Changing a nanobody against a ribonuclease P protein

The starting design is a 112-residue nanobody modelled against the protein component of ribonuclease P from Candidatus Yanofskybacteria, where it lies across helices, strands and adjoining loops. All structures and binding effects described here are computed predictions, not experimental findings.

Target sequence: MALPLKNRLKTERDFKNVFRKGKTVSSGLLFCKILQKELAASRFGFIVPARKFPLAVGRNKIKRILSEAVLAELPNIREGWDIIVGLQDKHKNREELIADLVKVLRKAGLIK

Starting nanobody: EVQLVESGGGLVQAGGSLRLSCVASGITVSGRVMAWYRQPPGNERDWVATITPDFILYADSVKGRFTVSRDNAKNTLYLQMNSLEPEDTATYYCWDFETDIWGQGTLVTVSS

Here is the predicted structure of the unmutated complex.
Amino acid sequence: MALPLKNRLKTERDFKNVFRKGKTVSSGLLFCKILQKELAASRFGFIVPARKFPLAVGRNKIKRILSEAVLAELPNIREGWDIIVGLQDKHKNREELIADLVKVLRKAGLIK
Amino acid sequence: EVQLVESGGGLVQAGGSLRLSCVASGITVSGRVMAWYRQPPGNERDWVATITPDFILYADSVKGRFTVSRDNAKNTLYLQMNSLEPEDTATYYCWDFETDIWGQGTLVTVSS
């Protein structure tokens, strides 16, 4: 299952804005760059490093796991943010990735 | 200890070129999410470019003139700056997304 279109950080401009103005927060396996926006659904983009995942198909699998985890937590996530989520170059299983997603979002103040 | 050390800054005439280097230690640049930022005199730090395993993003003000690349053998991130303008005058910083570590910066001055 994929995030709804309204919750996807899609355009080059949107990524640029988050890199330009966003704040960095890290916890465990994950780090994120977050940018507060006005009265809008929160949007997520995902970046996976190539060191442990040299093939694009493997990186897309990790992005899909994180996207599904965000979708499951969406009712508990504050609106009004653009978020780029990045994976540290550390090997962890699926369950640890999901747990770390909740932790980094909570540390960032994004959990209701 | 992670360190990022920028070099290659200096005085250059408008229309000229410079290549900045960011030598990393404590991390391997290969496959990482890294960025260049710059701080013009008396102004806030501004985003220049981000390199990921899958894509490279450039600020509109530098697109077509600046190129990010990396040399994995030298563990170095590069910023090739062509067609320099006085507005490009700034201290340039290398940044690593996962560690949130910044270099000390290298000053670029573009004279008209």

Numbering is sequential along each chain and follows no antibody scheme. In the binder's CDR1, Gly31 makes a backbone hydrogen bond with target Ala50. In CDR2, Asp54 forms salt bridges with target Arg59 and Lys63, while Leu57 rests on the target helix bearing Phe15 and Phe19. The binder's framework meets that same helix through Tyr37, Asp46, Trp47 and Asp60. In CDR3, Trp95 and Phe97 cover the target strand around Lys33.

1. Thr28Tyr is predicted to be favorable for binding. The threonine in CDR1 only grazes target Arg51, whereas tyrosine lies against it, probably because a broad ring suits arginine's long, flat-tipped side chain. Binder Trp95 also gains contact with target Phe19. This variant becomes the current lead.

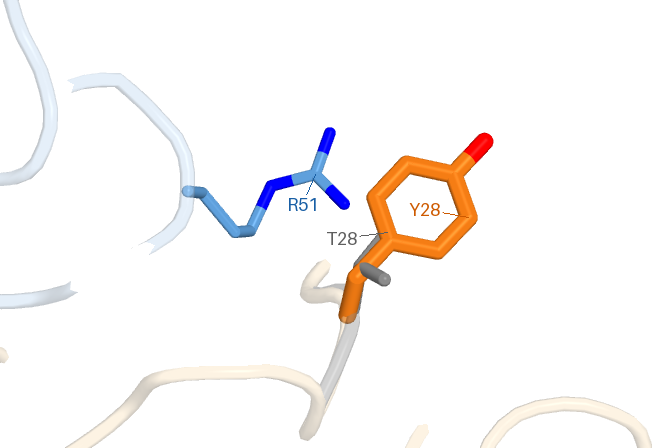
Thr28Tyr beside target Arg51, with the old side chain in gray, the new one in orange and the target in blue. In every panel, a dashed line is a polar contact in that particular model; some don't hold up in repeat predictions, and the text doesn't count them.

2. Computationally, the binder carrying Pro53Arg binds far less favorably than the current lead and is dropped. The CDR2 proline nestles against target Pro49 and Ala50, but the variant cannot be placed reliably. A long, positive side chain may be a poor fit near target Arg59.

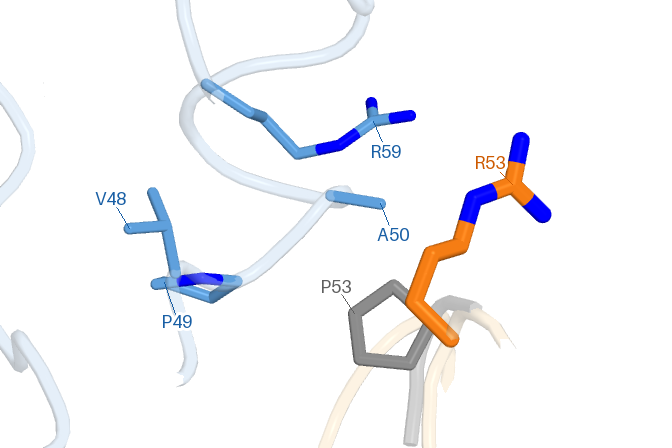
Pro53Arg with target Val48, Pro49, Ala50 and Arg59.

3. The bottom line on Gly31Pro is much poorer predicted binding, so glycine stays. Its backbone hydrogen-bonds to that of target Ala50, and with proline no dependable binding mode emerges. Proline lacks an amide hydrogen and restricts the backbone, either of which could upset this pairing.

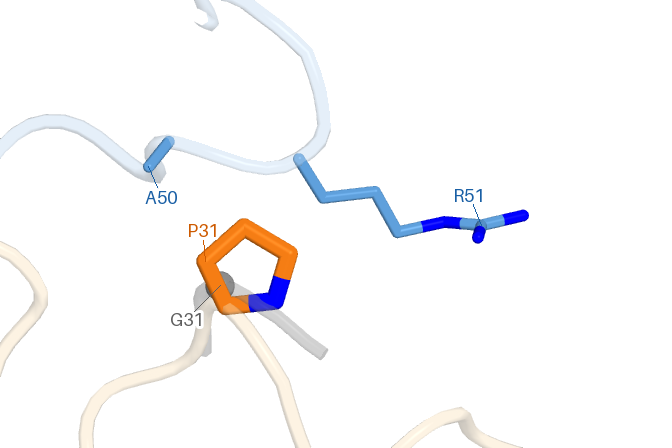
Gly31Pro with target Ala50 and Arg51.

4. The Val33Tyr variant's modelled binding falls far short of the current lead's, and it is discarded. The CDR1 valine touches target Phe19 and Ile47. The variant's placement is uncertain, but a tyrosine ring is plausibly too large for that space.

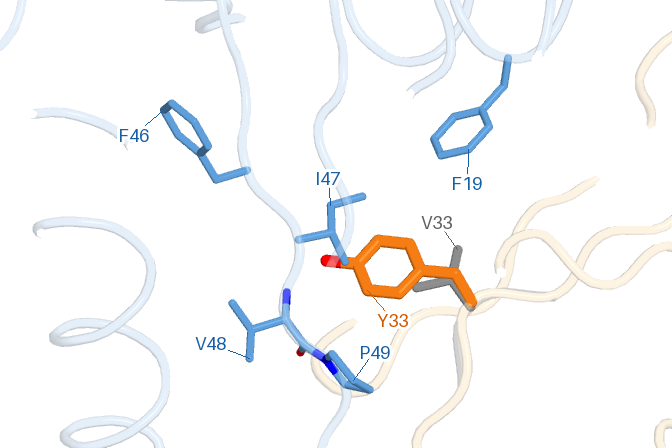
Val33Tyr laid onto the earlier design's pose, with target Phe19, Phe46, Ile47, Val48 and Pro49.

5. Thr52Ser is unfavorable for predicted binding and is not kept. Without threonine's methyl group, this CDR2 residue hardly reaches target Ile47. Binder Phe55 picks up contact with that isoleucine, but binder Trp95 loses target Phe19. The methyl appears to supply useful nonpolar contact.

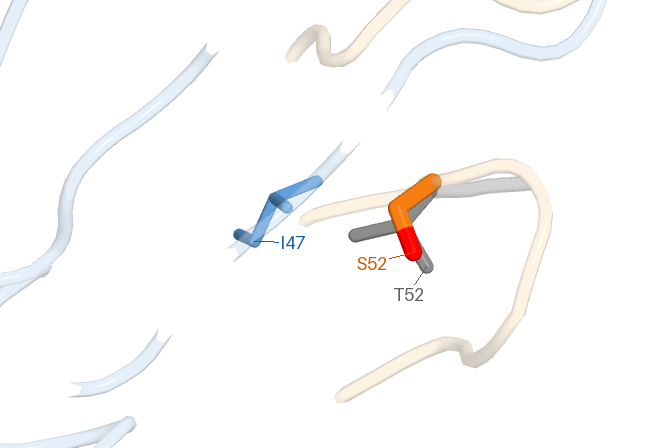
Thr52Ser with target Ile47.

6. Computationally, the binder carrying Tyr28Thr + Ile56Thr binds less well than the current lead, which stands. Binder position 28 gives up most of its contact with target Arg51, although binder Pro53 gains target Arg59. Neither residue at binder position 56 engages the target consistently. Given trial 1, losing the tyrosine is the likely cost.

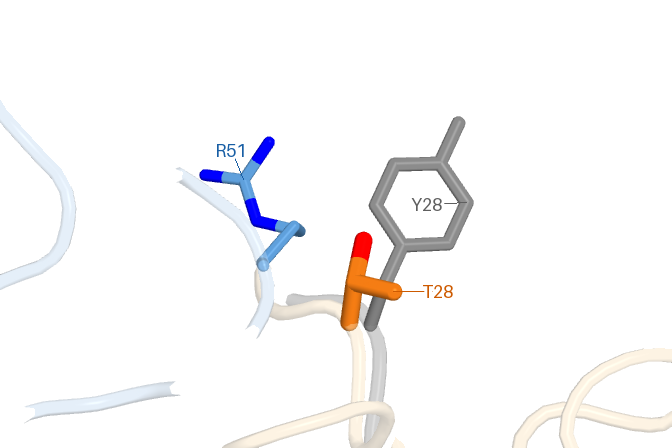
Tyr28Thr with target Arg51.

7. For Arg32His, the prediction is much poorer binding, and arginine is retained. This CDR1 residue only brushes target Asp89, yet the histidine variant has no trustworthy placement. The contacts do not explain so large a loss.

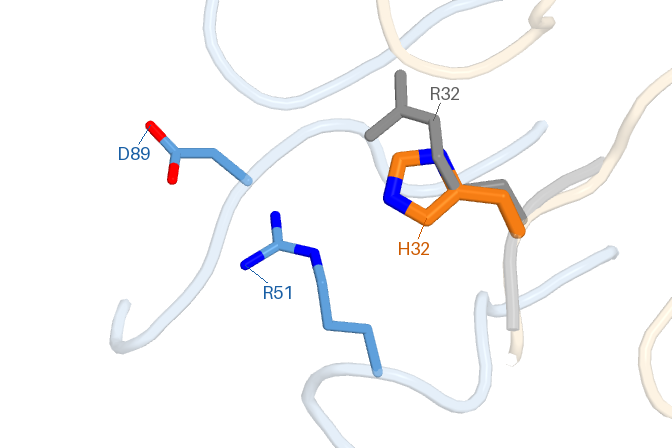
Arg32His with target Arg51 and Asp89.

8. The Thr50Leu variant greatly underperforms the current lead in modelled binding and is set aside. Both side chains touch target Phe19 from CDR2, but binder Thr52, Leu57 and Phe97 lose their respective contacts with target Ile47, Phe19 and Cys32. The bulkier leucine may prop its neighbors away from the surface.

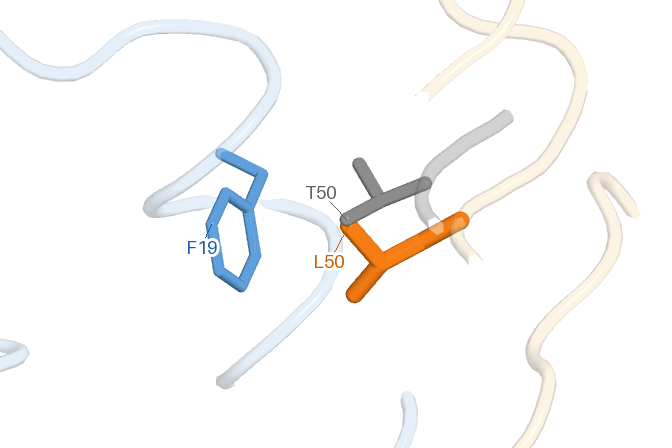
Thr50Leu with target Phe19.

9. Asp54Ala + Glu98Asp is predicted to be strongly unfavorable for binding, and neither change is kept. Alanine removes the charge that pairs with target Arg59 and Lys63, while aspartate shortens a CDR3 side chain lying against target Phe31 and Gln88. The resulting complex is too uncertain to interpret, and the two effects cannot be separated.

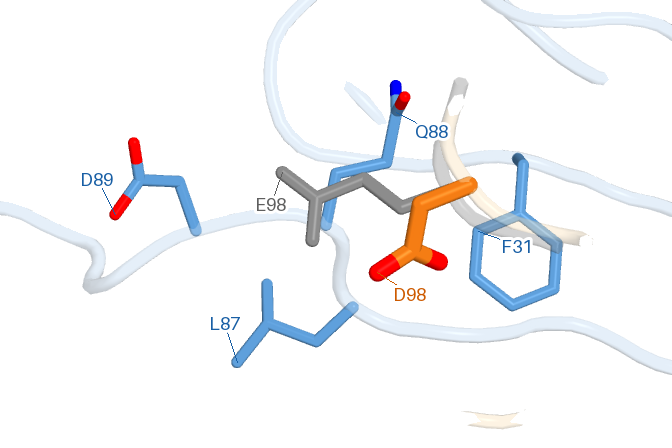
Glu98Asp with target Phe31, Leu87, Gln88 and Asp89.

10. In the calculations, the binder carrying Trp95Tyr binds far worse than the current lead, so tryptophan stays. Its contacts with target Phe19 and Lys33 give way to a hydrogen bond with target Thr24. Binder Phe97 trades target Cys32 and Ile84 for Phe19, and binder Asp100 loses target Thr24. The new polar bond seems a poor substitute for the larger ring's coverage.

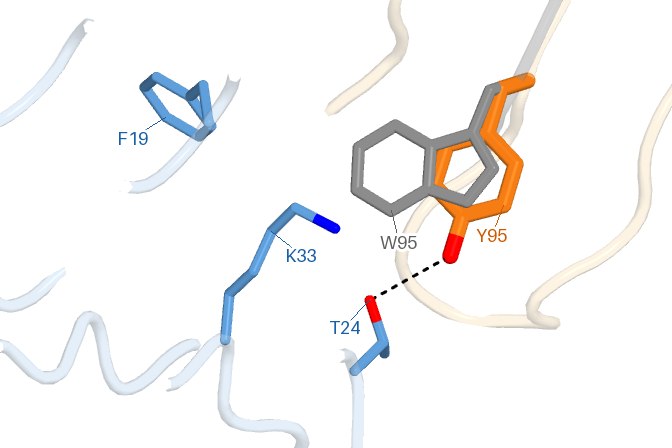
Trp95Tyr with target Phe19, Thr24 and Lys33.

11. The verdict on Phe97Thr is much poorer predicted binding, and it is rejected. Phenylalanine spans target Phe31, Cys32, Lys33 and Ile84, of which threonine retains only Phe31. Binder Trp95 shifts from target Phe19 and Lys33 to Thr24, and binder Asp46 loses its salt bridge to target Arg20. Binder Tyr37 gains a hydrogen bond to target Lys33, but binder Arg32 nears the like-charged target Arg51. The ring apparently helps seat the whole interface.

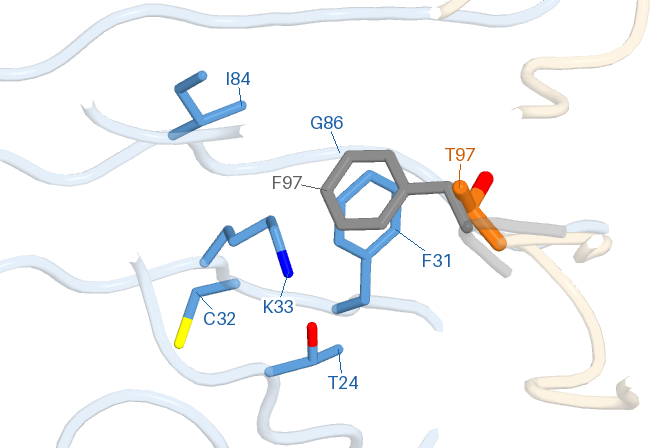
Phe97Thr with target Thr24, Phe31, Cys32, Lys33, Ile84 and Gly86.

12. The Ser30Glu + Leu57Asn variant's computed binding trails the current lead's by a wide margin, and it goes no further. Binder Ser30 only skims target Arg51, whereas binder Leu57 covers target Glu12, Phe15, Lys16 and Phe19. No reliable arrangement is found for the variant. Polar asparagine may suit that partly aromatic patch poorly, though neither change is tested alone.

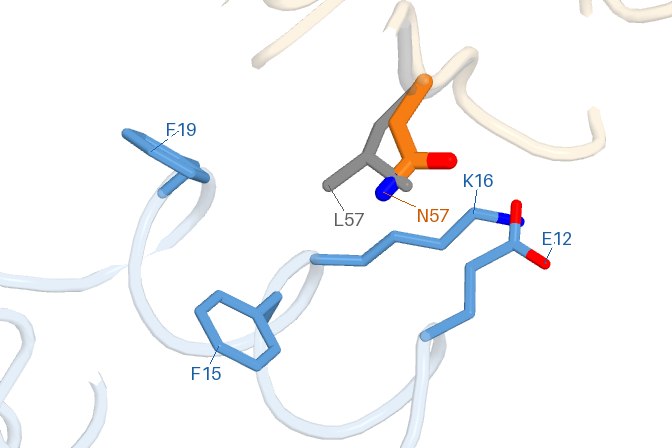
Leu57Asn laid onto the earlier design's pose, with target Glu12, Phe15, Lys16 and Phe19.

13. Val33Thr is favorable for predicted binding and joins the current lead. Threonine keeps valine's contact with target Phe19 but not Ile47, and binder Phe55 now meets target Phe15. Unlike tyrosine, it preserves the small, branched shape that this site seems to need. The contacts show no clear role for its hydroxyl.

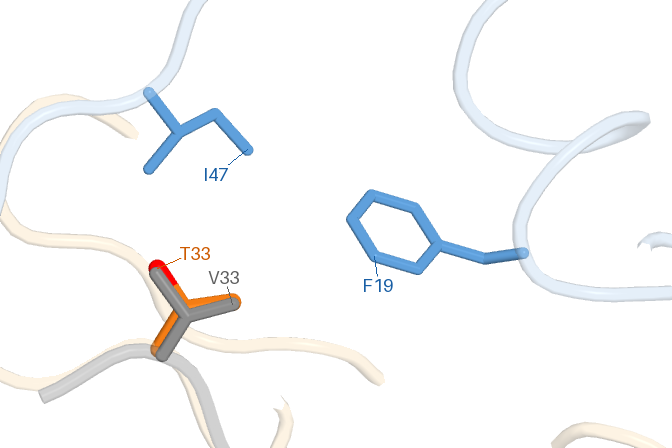
Val33Thr with target Phe19 and Ile47.

14. Computationally, the binder carrying Phe97Trp binds less favorably than the current lead, so phenylalanine remains. Tryptophan keeps the old contacts and also reaches target Phe19, Ile47, Val85 and Gly86. Touching more residues need not mean fitting better: together with Phe97Thr, this suggests a site sized for phenylalanine.

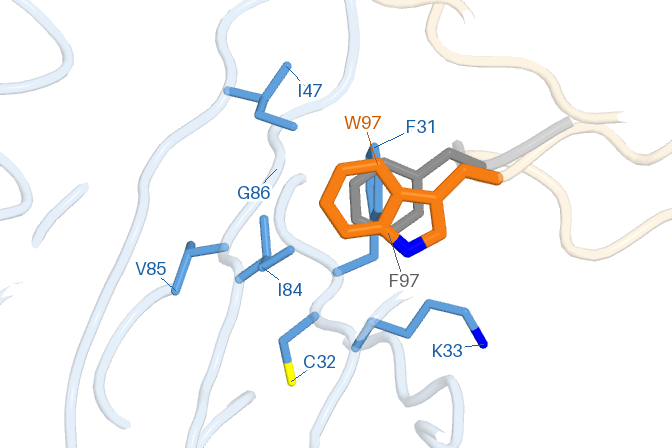
Phe97Trp with target Phe31, Cys32, Lys33, Ile47, Ile84, Val85 and Gly86.

15. The bottom line on Asp54Glu + Tyr58Ile is improved predicted binding, and both changes enter the current lead. Glutamate preserves the salt bridges to target Arg59 and Lys63, and isoleucine preserves the backbone hydrogen bond to target Lys16. The longer acid may reach its partners more comfortably, but the unchanged contacts do not reveal which change helps.

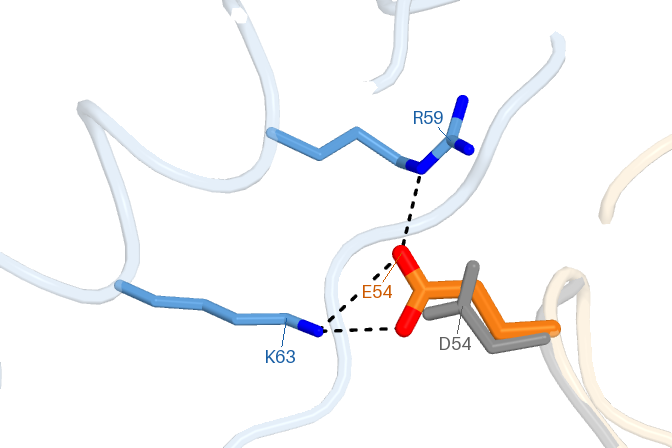
Asp54Glu with target Arg59 and Lys63.

16. The Glu98Pro variant outperforms the current lead in modelled binding and replaces it. Proline still lies against target Phe31, and a backbone hydrogen bond to target Gln88 takes the place of glutamate's packing there. Binder Phe97 also gains target Phe19. Proline may hold CDR3 in a shape that suits this surface.

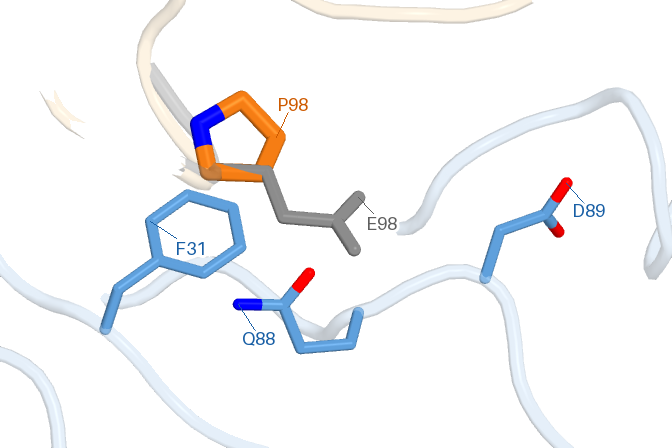
Glu98Pro with target Phe31, Gln88 and Asp89.

17. Tyr28Asp + Leu57Tyr is predicted to be unfavorable for binding and is not adopted. Aspartate adds a salt bridge to the contact with target Arg51, and tyrosine touches the same helix residues as leucine. However, binder Phe55 loses target Phe15, and binder Trp95 loses target Phe19. These losses may outweigh the new charge pair, and either change could cause them.

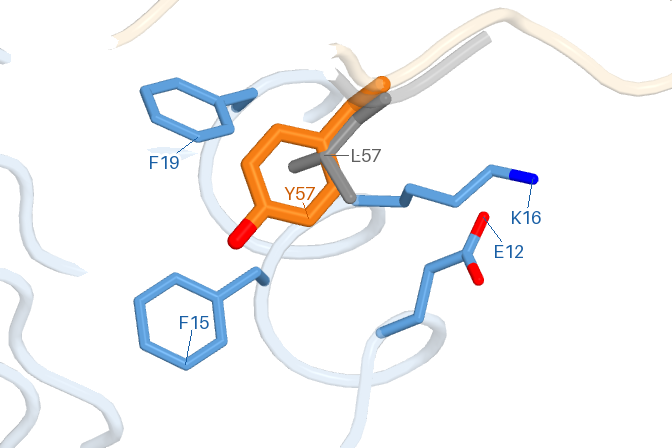
Leu57Tyr with target Glu12, Phe15, Lys16 and Phe19.

18. In the calculations, the binder carrying Asp100Glu binds far less favorably than the current lead, so aspartate stays. The longer CDR3 acid still meets target Thr24 and adds a hydrogen bond to target Ser26, while binder Trp95 loses target Phe19. The loop may be displaced, though the contacts hardly account for the size of the drop.

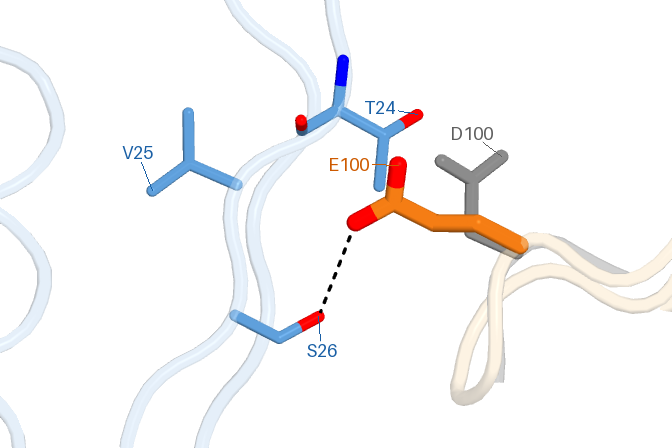
Asp100Glu with target Thr24, Val25 and Ser26.

The best design overall comes from trial 16 and carries Thr28Tyr + Val33Thr + Asp54Glu + Tyr58Ile + Glu98Pro. Its predicted binding is far better than the starting design's, and its interface is modelled with confidence.

Final nanobody: EVQLVESGGGLVQAGGSLRLSCVASGIYVSGRTMAWYRQPPGNERDWVATITPEFILIADSVKGRFTVSRDNAKNTLYLQMNSLEPEDTATYYCWDFPTDIWGQGTLVTVSS

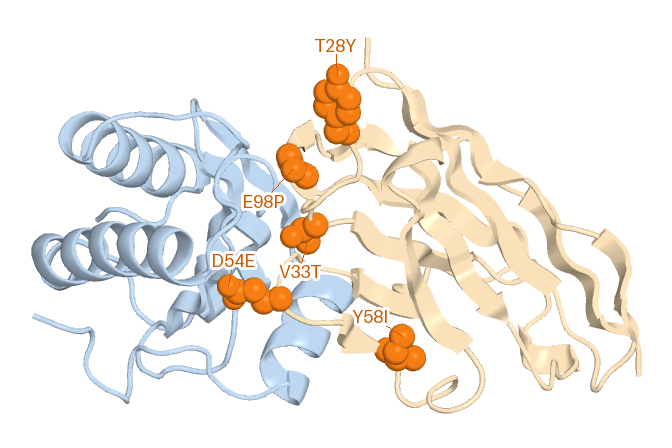
The final complex, with the target in pale blue, the binder in pale orange and side chains that differ from the start as orange spheres.

Against this target, the predictions favor a closely fitted core around target Phe19 and the neighboring strands. On the binder, that means tryptophan at 95, phenylalanine at 97, compact threonines at 33, 50 and 52, and probably leucine at 57. Along the target's loops, they favor binder Tyr28 against Arg51, Gly31 and Pro53 beside Ala50, and Pro98 next to Gln88. The best design also keeps acids at binder positions 46, 54 and 60, facing the target's basic helix residues.

The predictions argue against extra bulk at binder positions 33, 50 and 53, smaller side chains at 52 and 95, and resizing 97 in either direction. They also favor leaving binder Gly31, Arg32 and Asp100 alone. A new hydrogen bond or salt bridge deserves caution when it comes with lost contact between binder Trp95 and target Phe19, since every variant making that trade is predicted to bind less well.